The target is the CRISPR-associated endoribonuclease Cas2 from Deinococci.

Target sequence: MSDGRLFAVAYDIVRDSRRVKVANALKAYGERTQYSVFECYLSEKELSELTTRMRHLIRAEEDSVRFYQIRPPVGIVGTGRAHEDKDLFVI

Starting minibinder sequence: MTISQDDFMLVYLTYAYSEDKEFRRLFKELNKKLGPPRKGKYEIKDESAYRIFLKLFKIAEALN

Predicted structure:
């Protein structure tokens, strides 16, 4: 069906100037749905590019950016698996 | 009144996966009352919004 997947990108950035830069970068990939959350439709390549961009914009010791995949693929059964580690990505 | 960002995101993801129209309606009402988090928490001064959060959070916990 698609080359991309929908993500909720939640951020908690200590300094206002960095938070503005993070939000501006996210606008290129999606739409704000809450003050600290964007929904972005990302291909695998776009996810890699965005992650790299976020790492350059934040200070890892005090900021966080979380990527939650929305609407996981059909057919996933409720047995516990490491797949949930891939549904939440924090940098 | 505060809501941790972790707890808010549990509700958010439940909203994102949910087709339940009432849950989605209430989430949108809650979302209008939230500003940016600080130190991983949202401050809520509106008591009715906080009660909406508690209702949605209870449902979200039951689904997980």

Every structure and effect described here comes from computational prediction, and none is measured.

## Round 1: Gln5

The binder's Gln5, in its first helix, hydrogen bonds to the backbone of target Tyr11. Is Cas2 predicted to be bound less tightly after changing glutamine 5 to tyrosine?

Yes, less tightly, so the starting design remains the current lead. The variant has no reliable placement on the target. A rigid ring may be unable to reproduce glutamine's backbone bond.

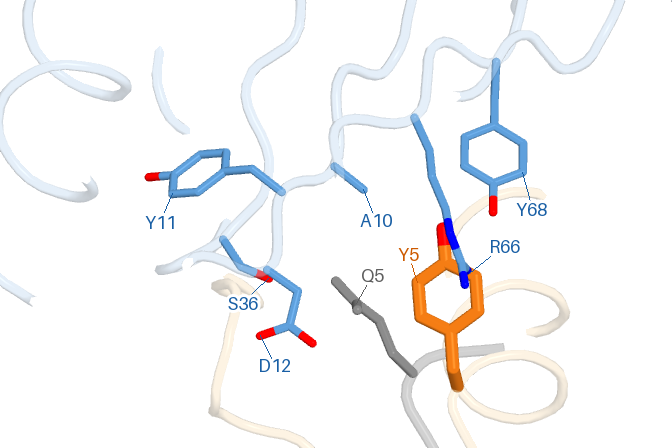
Glutamine 5 to tyrosine, overlaid on the earlier pose near target Tyr11 and Arg66, with the old side chain gray, the new one orange and target residues blue. Each close-up shows one of several predicted models, with close polar atoms joined by dashes; only those that persist from model to model count as bonds in the text.

## Round 2: Asn31

In the binder's second helix, Asn31 hydrogen bonds to the target's Thr33 backbone and rests against its Gln34. Is the asparagine 31 to glutamate variant a stronger predicted binder?

No, it is predicted to be weaker, and its position on Cas2 is uncertain. Glutamate is longer, charged and lacks the amide's hydrogen bond donor, any of which could spoil the backbone contact.

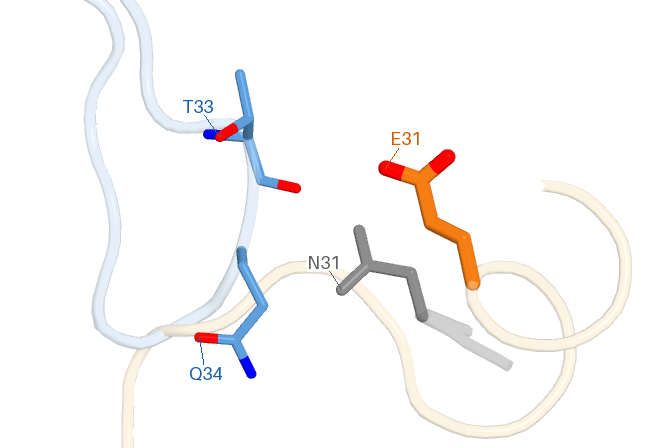
Asparagine 31 to glutamate, overlaid beside target Thr33 and Gln34.

## Round 3: Leu13 and Pro37

Binder Leu13, in the first helix, lies against target Tyr68, while Pro37 in the binder's loop meets target Ser36. Suppose someone changes leucine 13 to phenylalanine and proline 37 to glutamate. Would that be an upgrade for predicted binding?

No, a downgrade. No dependable complex emerges, so the cause could be the larger ring, the new loop charge or both.

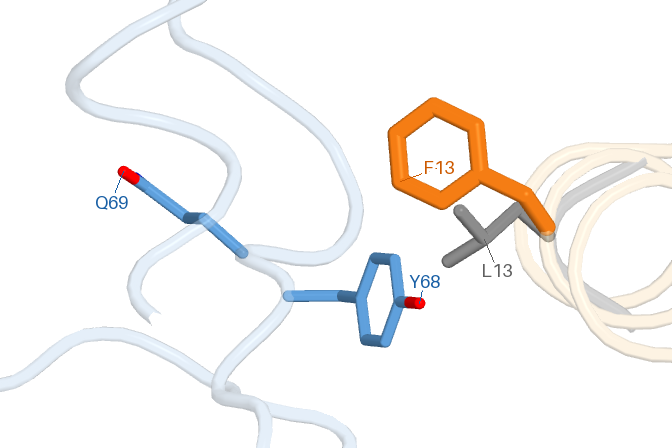
Leucine 13 to phenylalanine, overlaid near target Tyr68 and Gln69.

## Round 4: Gln5

The current lead keeps Gln5 and its bond to the backbone of target Tyr11. Will the modelled hold on Cas2 be looser after changing glutamine 5 to leucine?

Yes, looser, with no clear binding arrangement. Leucine is similar in size, but its side chain cannot hydrogen bond. Together with the tyrosine result, this suggests that the amide is useful here.

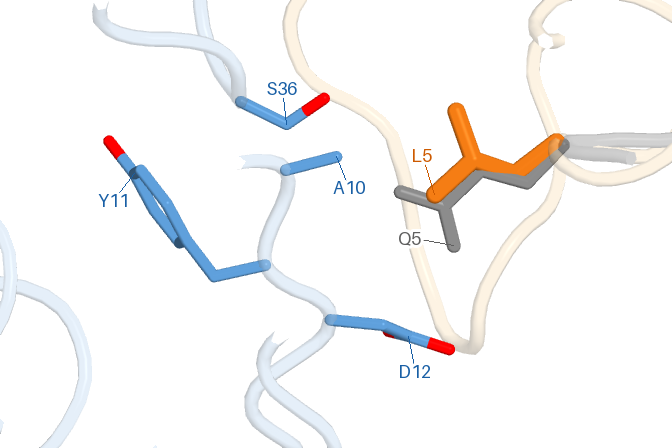
Glutamine 5 to leucine, overlaid near target Ala10, Tyr11 and Asp12.

## Round 5: Tyr12

From the binder's first helix, Tyr12 nestles against target Ala8, Val37 and Glu39 and hydrogen bonds to Thr33 and Glu39. Does tyrosine 12 to valine give a stronger predicted binder?

No, a weaker one that cannot be placed with confidence. Valine probably falls short of the surface the ring covers, and it has no hydroxyl for the polar partners.

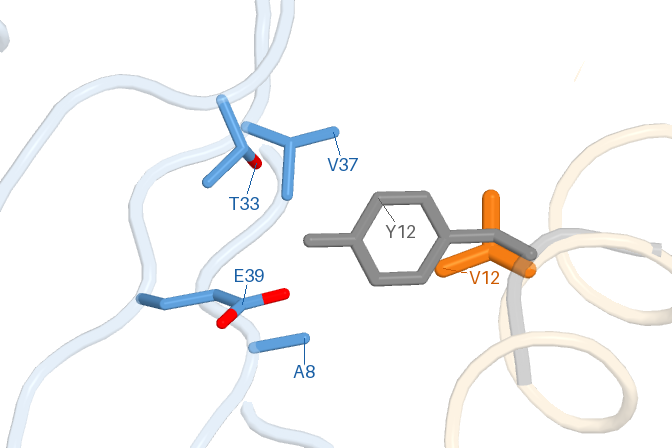
Tyrosine 12 to valine, overlaid among target Ala8, Thr33, Val37 and Glu39.

## Round 6: Tyr12

Binder Tyr12 still combines ring packing with bonds to target Thr33 and Glu39. Suppose the edit is tyrosine 12 to tryptophan. Would predicted binding get an upgrade?

No, a downgrade, and the bound geometry is unresolved. With both a smaller and a larger replacement losing, the site seems to prefer tyrosine's particular shape and hydroxyl.

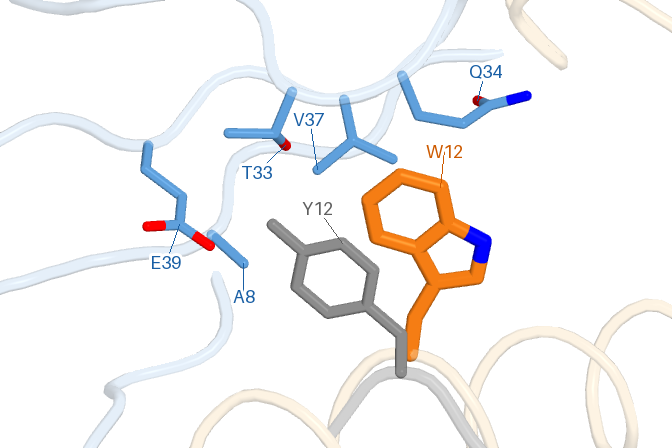
Tyrosine 12 to tryptophan, overlaid near target Thr33, Val37 and Glu39.

## Round 7: Asn31 and Phe57

Binder Asn31 engages target Thr33 and Gln34, whereas Phe57, in the binder's third helix, has no lasting contact with Cas2. Is looser binding expected after changing asparagine 31 to serine and phenylalanine 57 to leucine?

Yes, the prediction is looser, with no trustworthy pose. Serine may be too short to reach the target backbone, or the other edit may disturb the binder's fold. Their effects cannot be separated.

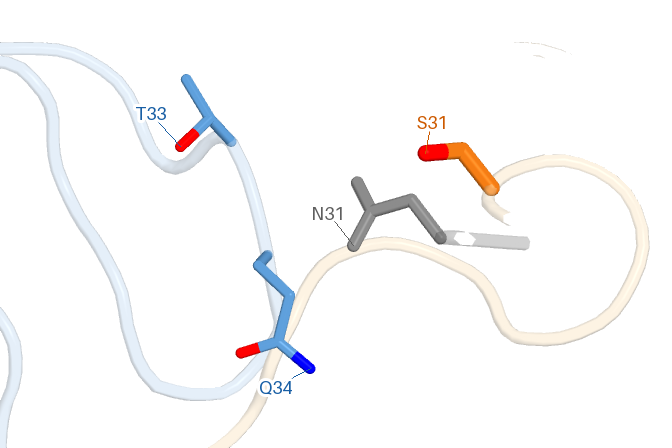
Asparagine 31 to serine, overlaid beside target Thr33 and Gln34.

## Round 8: Leu34

Leu34, in the binder's loop, only grazes target Gln34 and Tyr35. Is the leucine 34 to tyrosine variant predicted to bind more strongly?

No, more weakly. Its placement is too uncertain for contacts to explain the loss, although a bulkier residue might distort the loop.

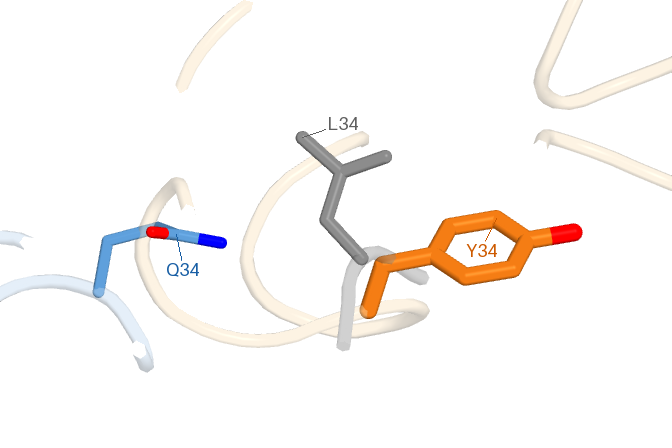
Leucine 34 to tyrosine, overlaid next to target Gln34.

## Round 9: Tyr17 and Pro36

Binder Tyr17, in the first helix, bonds to the target's Gln69 backbone and leans on its Ile70 and Arg71. Pro36, in the binder's loop, touches target Tyr35. Suppose someone changes tyrosine 17 to asparagine and proline 36 to lysine. Would that upgrade predicted binding?

Yes, it is an upgrade, and both edits enter the current lead. Asn17 only brushes Ile70 and Arg71, while Lys36 lies against target Arg19 despite their shared positive charge. These contacts do not explain the gain. Less bulk on the helix or a freer loop might help, but neither edit can take the credit from this round alone.

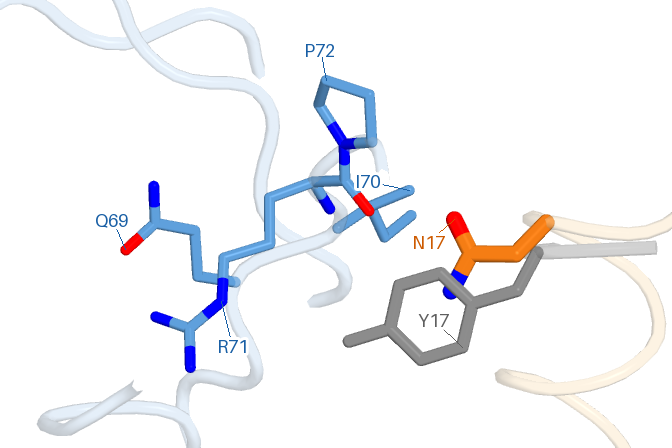
Tyrosine 17 to asparagine, near target Gln69, Ile70 and Arg71.

## Round 10: Tyr42

On a binder strand, Tyr42 hydrogen bonds to target Gln34 and Ser36 and also presses against that glutamine. Will Cas2 be held less tightly in the prediction after changing tyrosine 42 to tryptophan?

Yes, less tightly, and no convincing complex appears. The larger ring lacks tyrosine's hydroxyl and probably suits this polar patch less well.

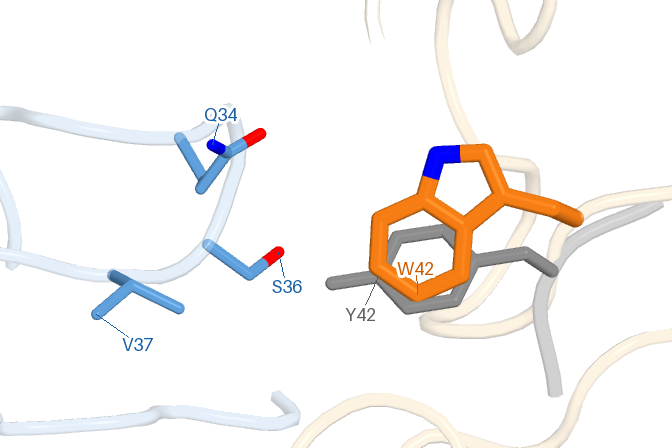
Tyrosine 42 to tryptophan, with target Gln34, Ser36 and Val37.

## Round 11: Pro37

In the current lead, Pro37 sits against target Asp12 and Ser36. Is the proline 37 to leucine variant a stronger predicted binder?

Yes, far stronger, and the edit is carried forward. Leu37 keeps the Asp12 contact, and its backbone hydrogen bonds to target Arg19 and Ser36. Replacing proline frees a backbone NH and relaxes the chain's geometry, which likely lets the loop settle against Cas2.

The gain comes despite losses elsewhere: binder Gln5 and Tyr42 give up their bonds to target Tyr11 and Ser36, respectively, and binder Met9 leaves target Ala10.

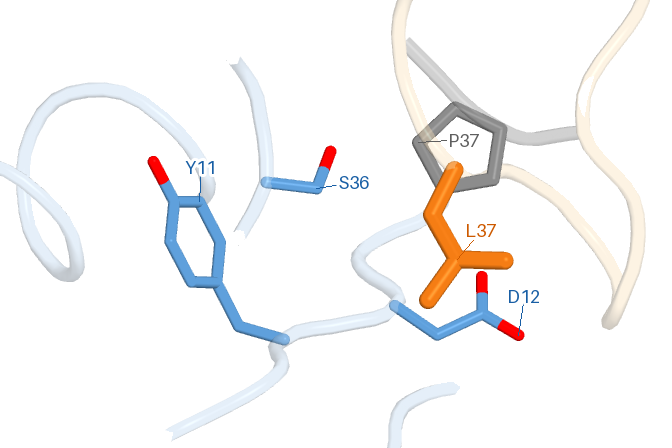
Proline 37 to leucine, beside target Tyr11, Asp12 and Ser36.

## Round 12: Arg38

Arg38, in the binder's loop, forms a salt bridge with target Asp16 but also lies near the positive target Arg19. Suppose the edit is arginine 38 to histidine. Would that be an upgrade for modelled binding?

Yes, an upgrade, and it joins the current lead. His38 rests on target Val14. A compact, mostly neutral ring may ease the repulsion and cover this nonpolar spot well enough to outweigh the lost salt bridge.

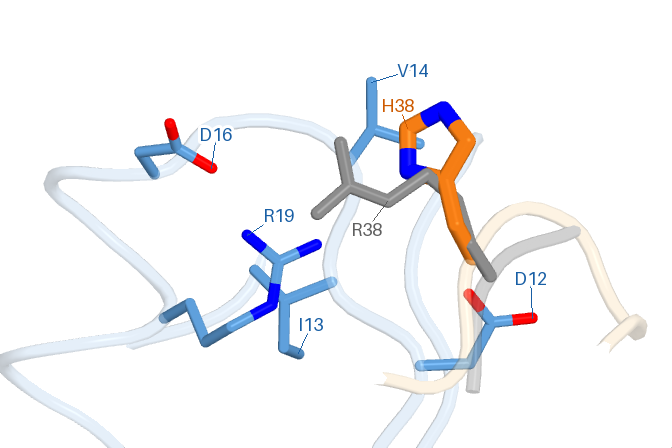
Arginine 38 to histidine, near target Val14, Asp16 and Arg19.

## Round 13: Ala16 and Leu37

Binder Ala16, in the first helix, touches target Ile70, and binder Leu37 contacts target Asp12 while its backbone bonds to Ser36. Is predicted binding looser after changing alanine 16 to glycine and leucine 37 to isoleucine?

Yes, much looser. The binder shifts, neither new residue keeps a steady contact, and His38 leaves target Val14. Glycine may destabilize the helix, and isoleucine's branch near the backbone may strain the loop. Either could be responsible.

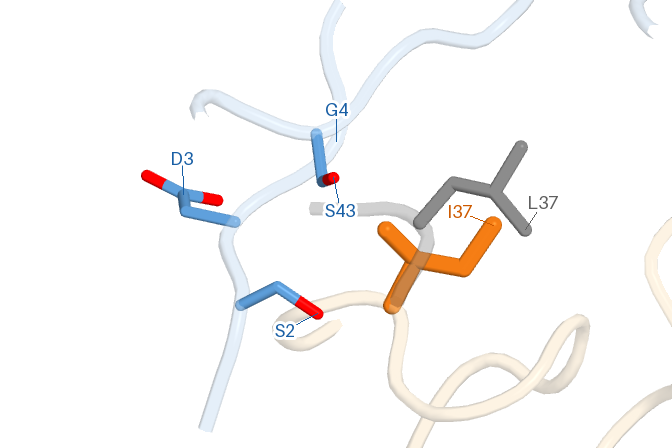
Leucine 37 to isoleucine, with the old binder overlaid on the new pose near target Ser2, Asp3, Gly4 and Ser43.

## Round 14: Asn31

Binder Asn31 still bonds to the target's Thr33 backbone and touches its Gln34. Does asparagine 31 to aspartate make a stronger binder in the prediction?

No, a far weaker one. Asp31 hardly reaches either partner, and binder Gly35 loses its backbone bond to target Gln34. Aspartate is nearly the same shape, so the missing donor or added charge is the likely cause, as may also be true of glutamate.

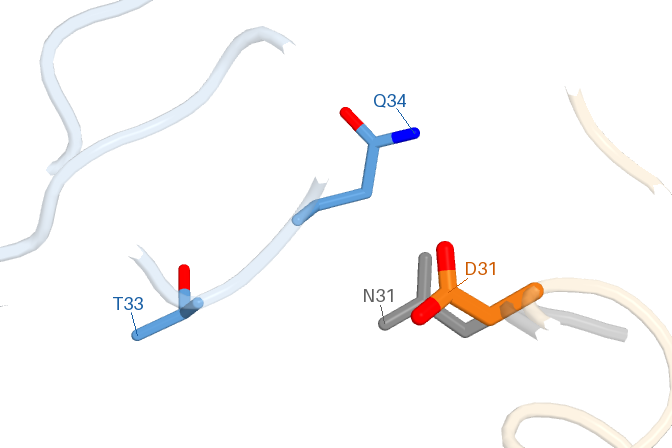
Asparagine 31 to aspartate, beside target Thr33 and Gln34.

## Round 15: Met9 and Asn17

Along the binder's first helix, Met9 contacts target Tyr68, and Asn17 skims target Ile70 and Arg71. Suppose someone changes methionine 9 to isoleucine and asparagine 17 to tyrosine. Would predicted binding be upgraded?

No, sharply downgraded. Ile9 meets target Ala10 and Tyr68, and Tyr17 lies against Ile70 and Arg71, bonding to the latter's backbone. The pose shifts, with binder Gln5 trading target Arg66 for the Tyr11 backbone and binder Leu37 reaching target Tyr35.

However, binder Tyr12 loses target Ala8, and binder Asn31 loses its bond to target Thr33. The new contacts may come at the expense of more valuable ones.

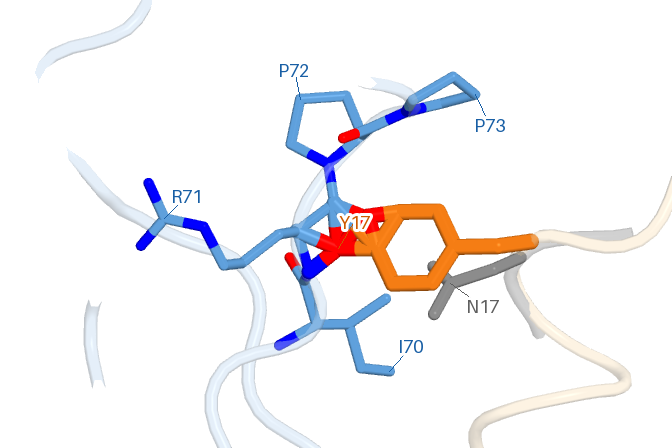
Asparagine 17 to tyrosine, near target Ile70, Arg71, Pro72 and Pro73.

## Round 16: Met9 and Leu37

The current lead has Met9 against target Tyr68 and Leu37 engaging target Asp12 and Ser36. Is Cas2 expected to be bound less tightly after changing methionine 9 to phenylalanine and leucine 37 to tryptophan?

Yes, far less tightly, with no credible placement. Either aromatic side chain might crowd its site, but the pair does not reveal which.

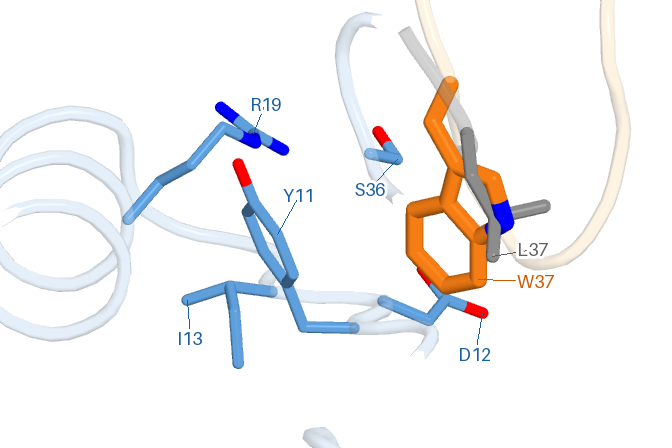
Leucine 37 to tryptophan, overlaid near target Asp12, Arg19 and Ser36.

## Round 17: Asn17

Binder Asn17 makes only glancing contact with target Ile70 and Arg71. Is a variant with just asparagine 17 to tyrosine a stronger predicted binder?

No, it is much weaker, and its pose is undetermined. This isolates position 17: in the current lead, asparagine is preferred to the original tyrosine. Perhaps the large ring hinders the helix and the edited loop from seating together.

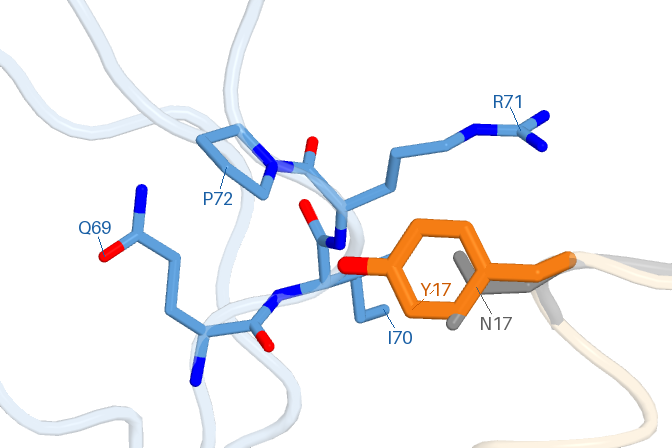
Asparagine 17 to tyrosine, overlaid near target Gln69, Ile70 and Arg71.

## Round 18: Phe8

Phe8, in the binder's first helix, leans on target Gln34. Suppose the edit is phenylalanine 8 to tyrosine. Would that be an upgrade for computed binding?

No, a large downgrade. Tyr8 still touches Gln34, but binder Asn31 loses both that residue and its bond to target Thr33. The added hydroxyl appears to disrupt a neighboring polar contact.

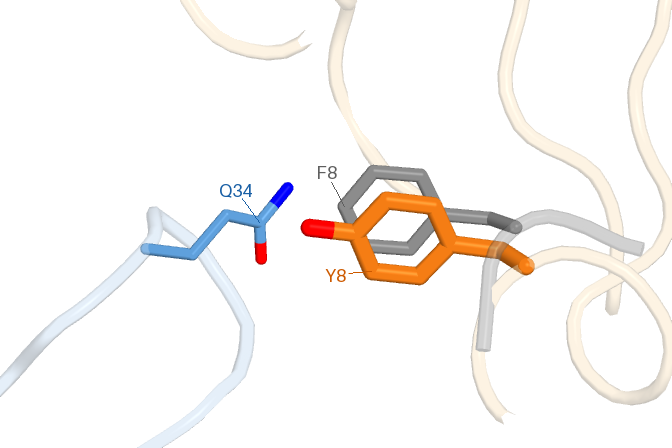
Phenylalanine 8 to tyrosine, next to target Gln34.

## Round 19: Asn17 and His38

Binder Asn17 lightly touches target Ile70 and Arg71, and binder His38 covers target Val14. Will modelled binding be looser after changing asparagine 17 to lysine and histidine 38 to lysine?

Yes, far looser. Lys17 only grazes Arg71, and Lys38 merely skims target Asp12, Ile13, Val14 and Arg19. A new bond from binder Gln5 to target Arg66 does not compensate. Poorer packing and positive charges near target arginines are plausible causes, though neither edit is isolated.

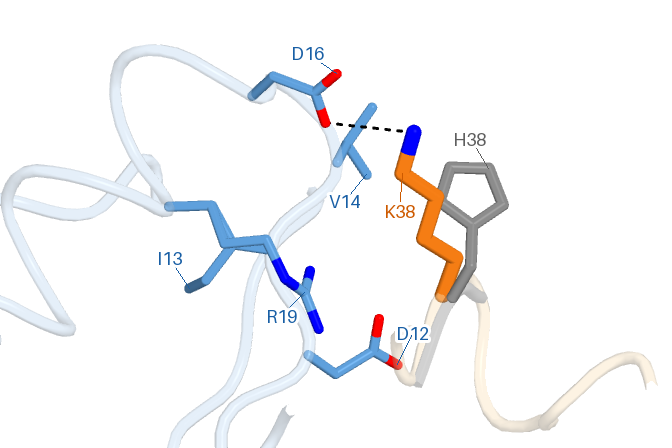
Histidine 38 to lysine, near target Asp12, Val14 and Arg19.

## What Cas2 wants from a binder

The best design overall is the lead from round 12, predicted to bind far better than the start. It carries tyrosine 17 to asparagine, proline 36 to lysine, proline 37 to leucine and arginine 38 to histidine.

Final sequence: MTISQDDFMLVYLTYANSEDKEFRRLFKELNKKLGKLHKGKYEIKDESAYRIFLKLFKIAEALN

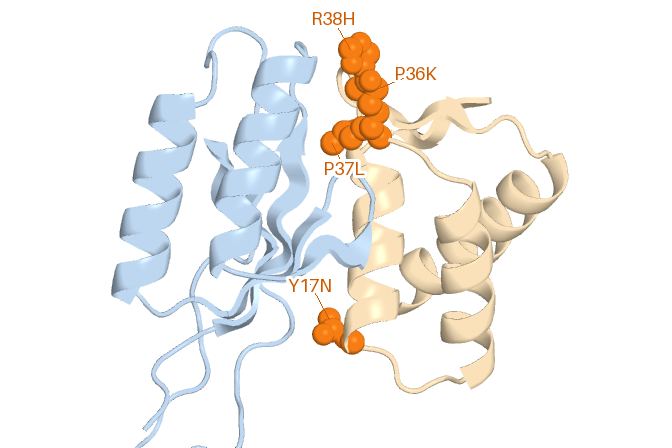
The final complex, with the target pale blue, the binder pale orange and side chains that differ from the start as orange spheres.

On the binder's first helix, the predictions favor tyrosine at 12, combining packing with hydrogen bonds to target Thr33 and Glu39. They also prefer glutamine at 5, phenylalanine at 8 and a small, neutral asparagine at 17. Nonpolar binder residues Met9, Leu13 and Ala16 cover target Tyr68 and Ile70, and binder Asp6 pairs with target Arg66, although none of these is tested alone.

Around target Thr33 and Gln34, the predictions favor an asparagine amide at binder position 31 and a tyrosine at 42. In the binder's loop, they favor leucine at 37, with its backbone free to bond to target Ser36, and histidine at 38 against target Val14. The backbones of binder Gly35, Lys39 and Gly40 add bonds to target Gln34 or Asp12. Binder Lys36 ends up in a salt bridge with target Asp16, but its separate value is unknown.

The predictions argue against acidic residues at binder position 31, a hydroxyl at 8, tryptophan at 12 or 42, and tyrosine at 17 or 34. They also disfavor proline at 37 and, more tentatively, long positive side chains at 38.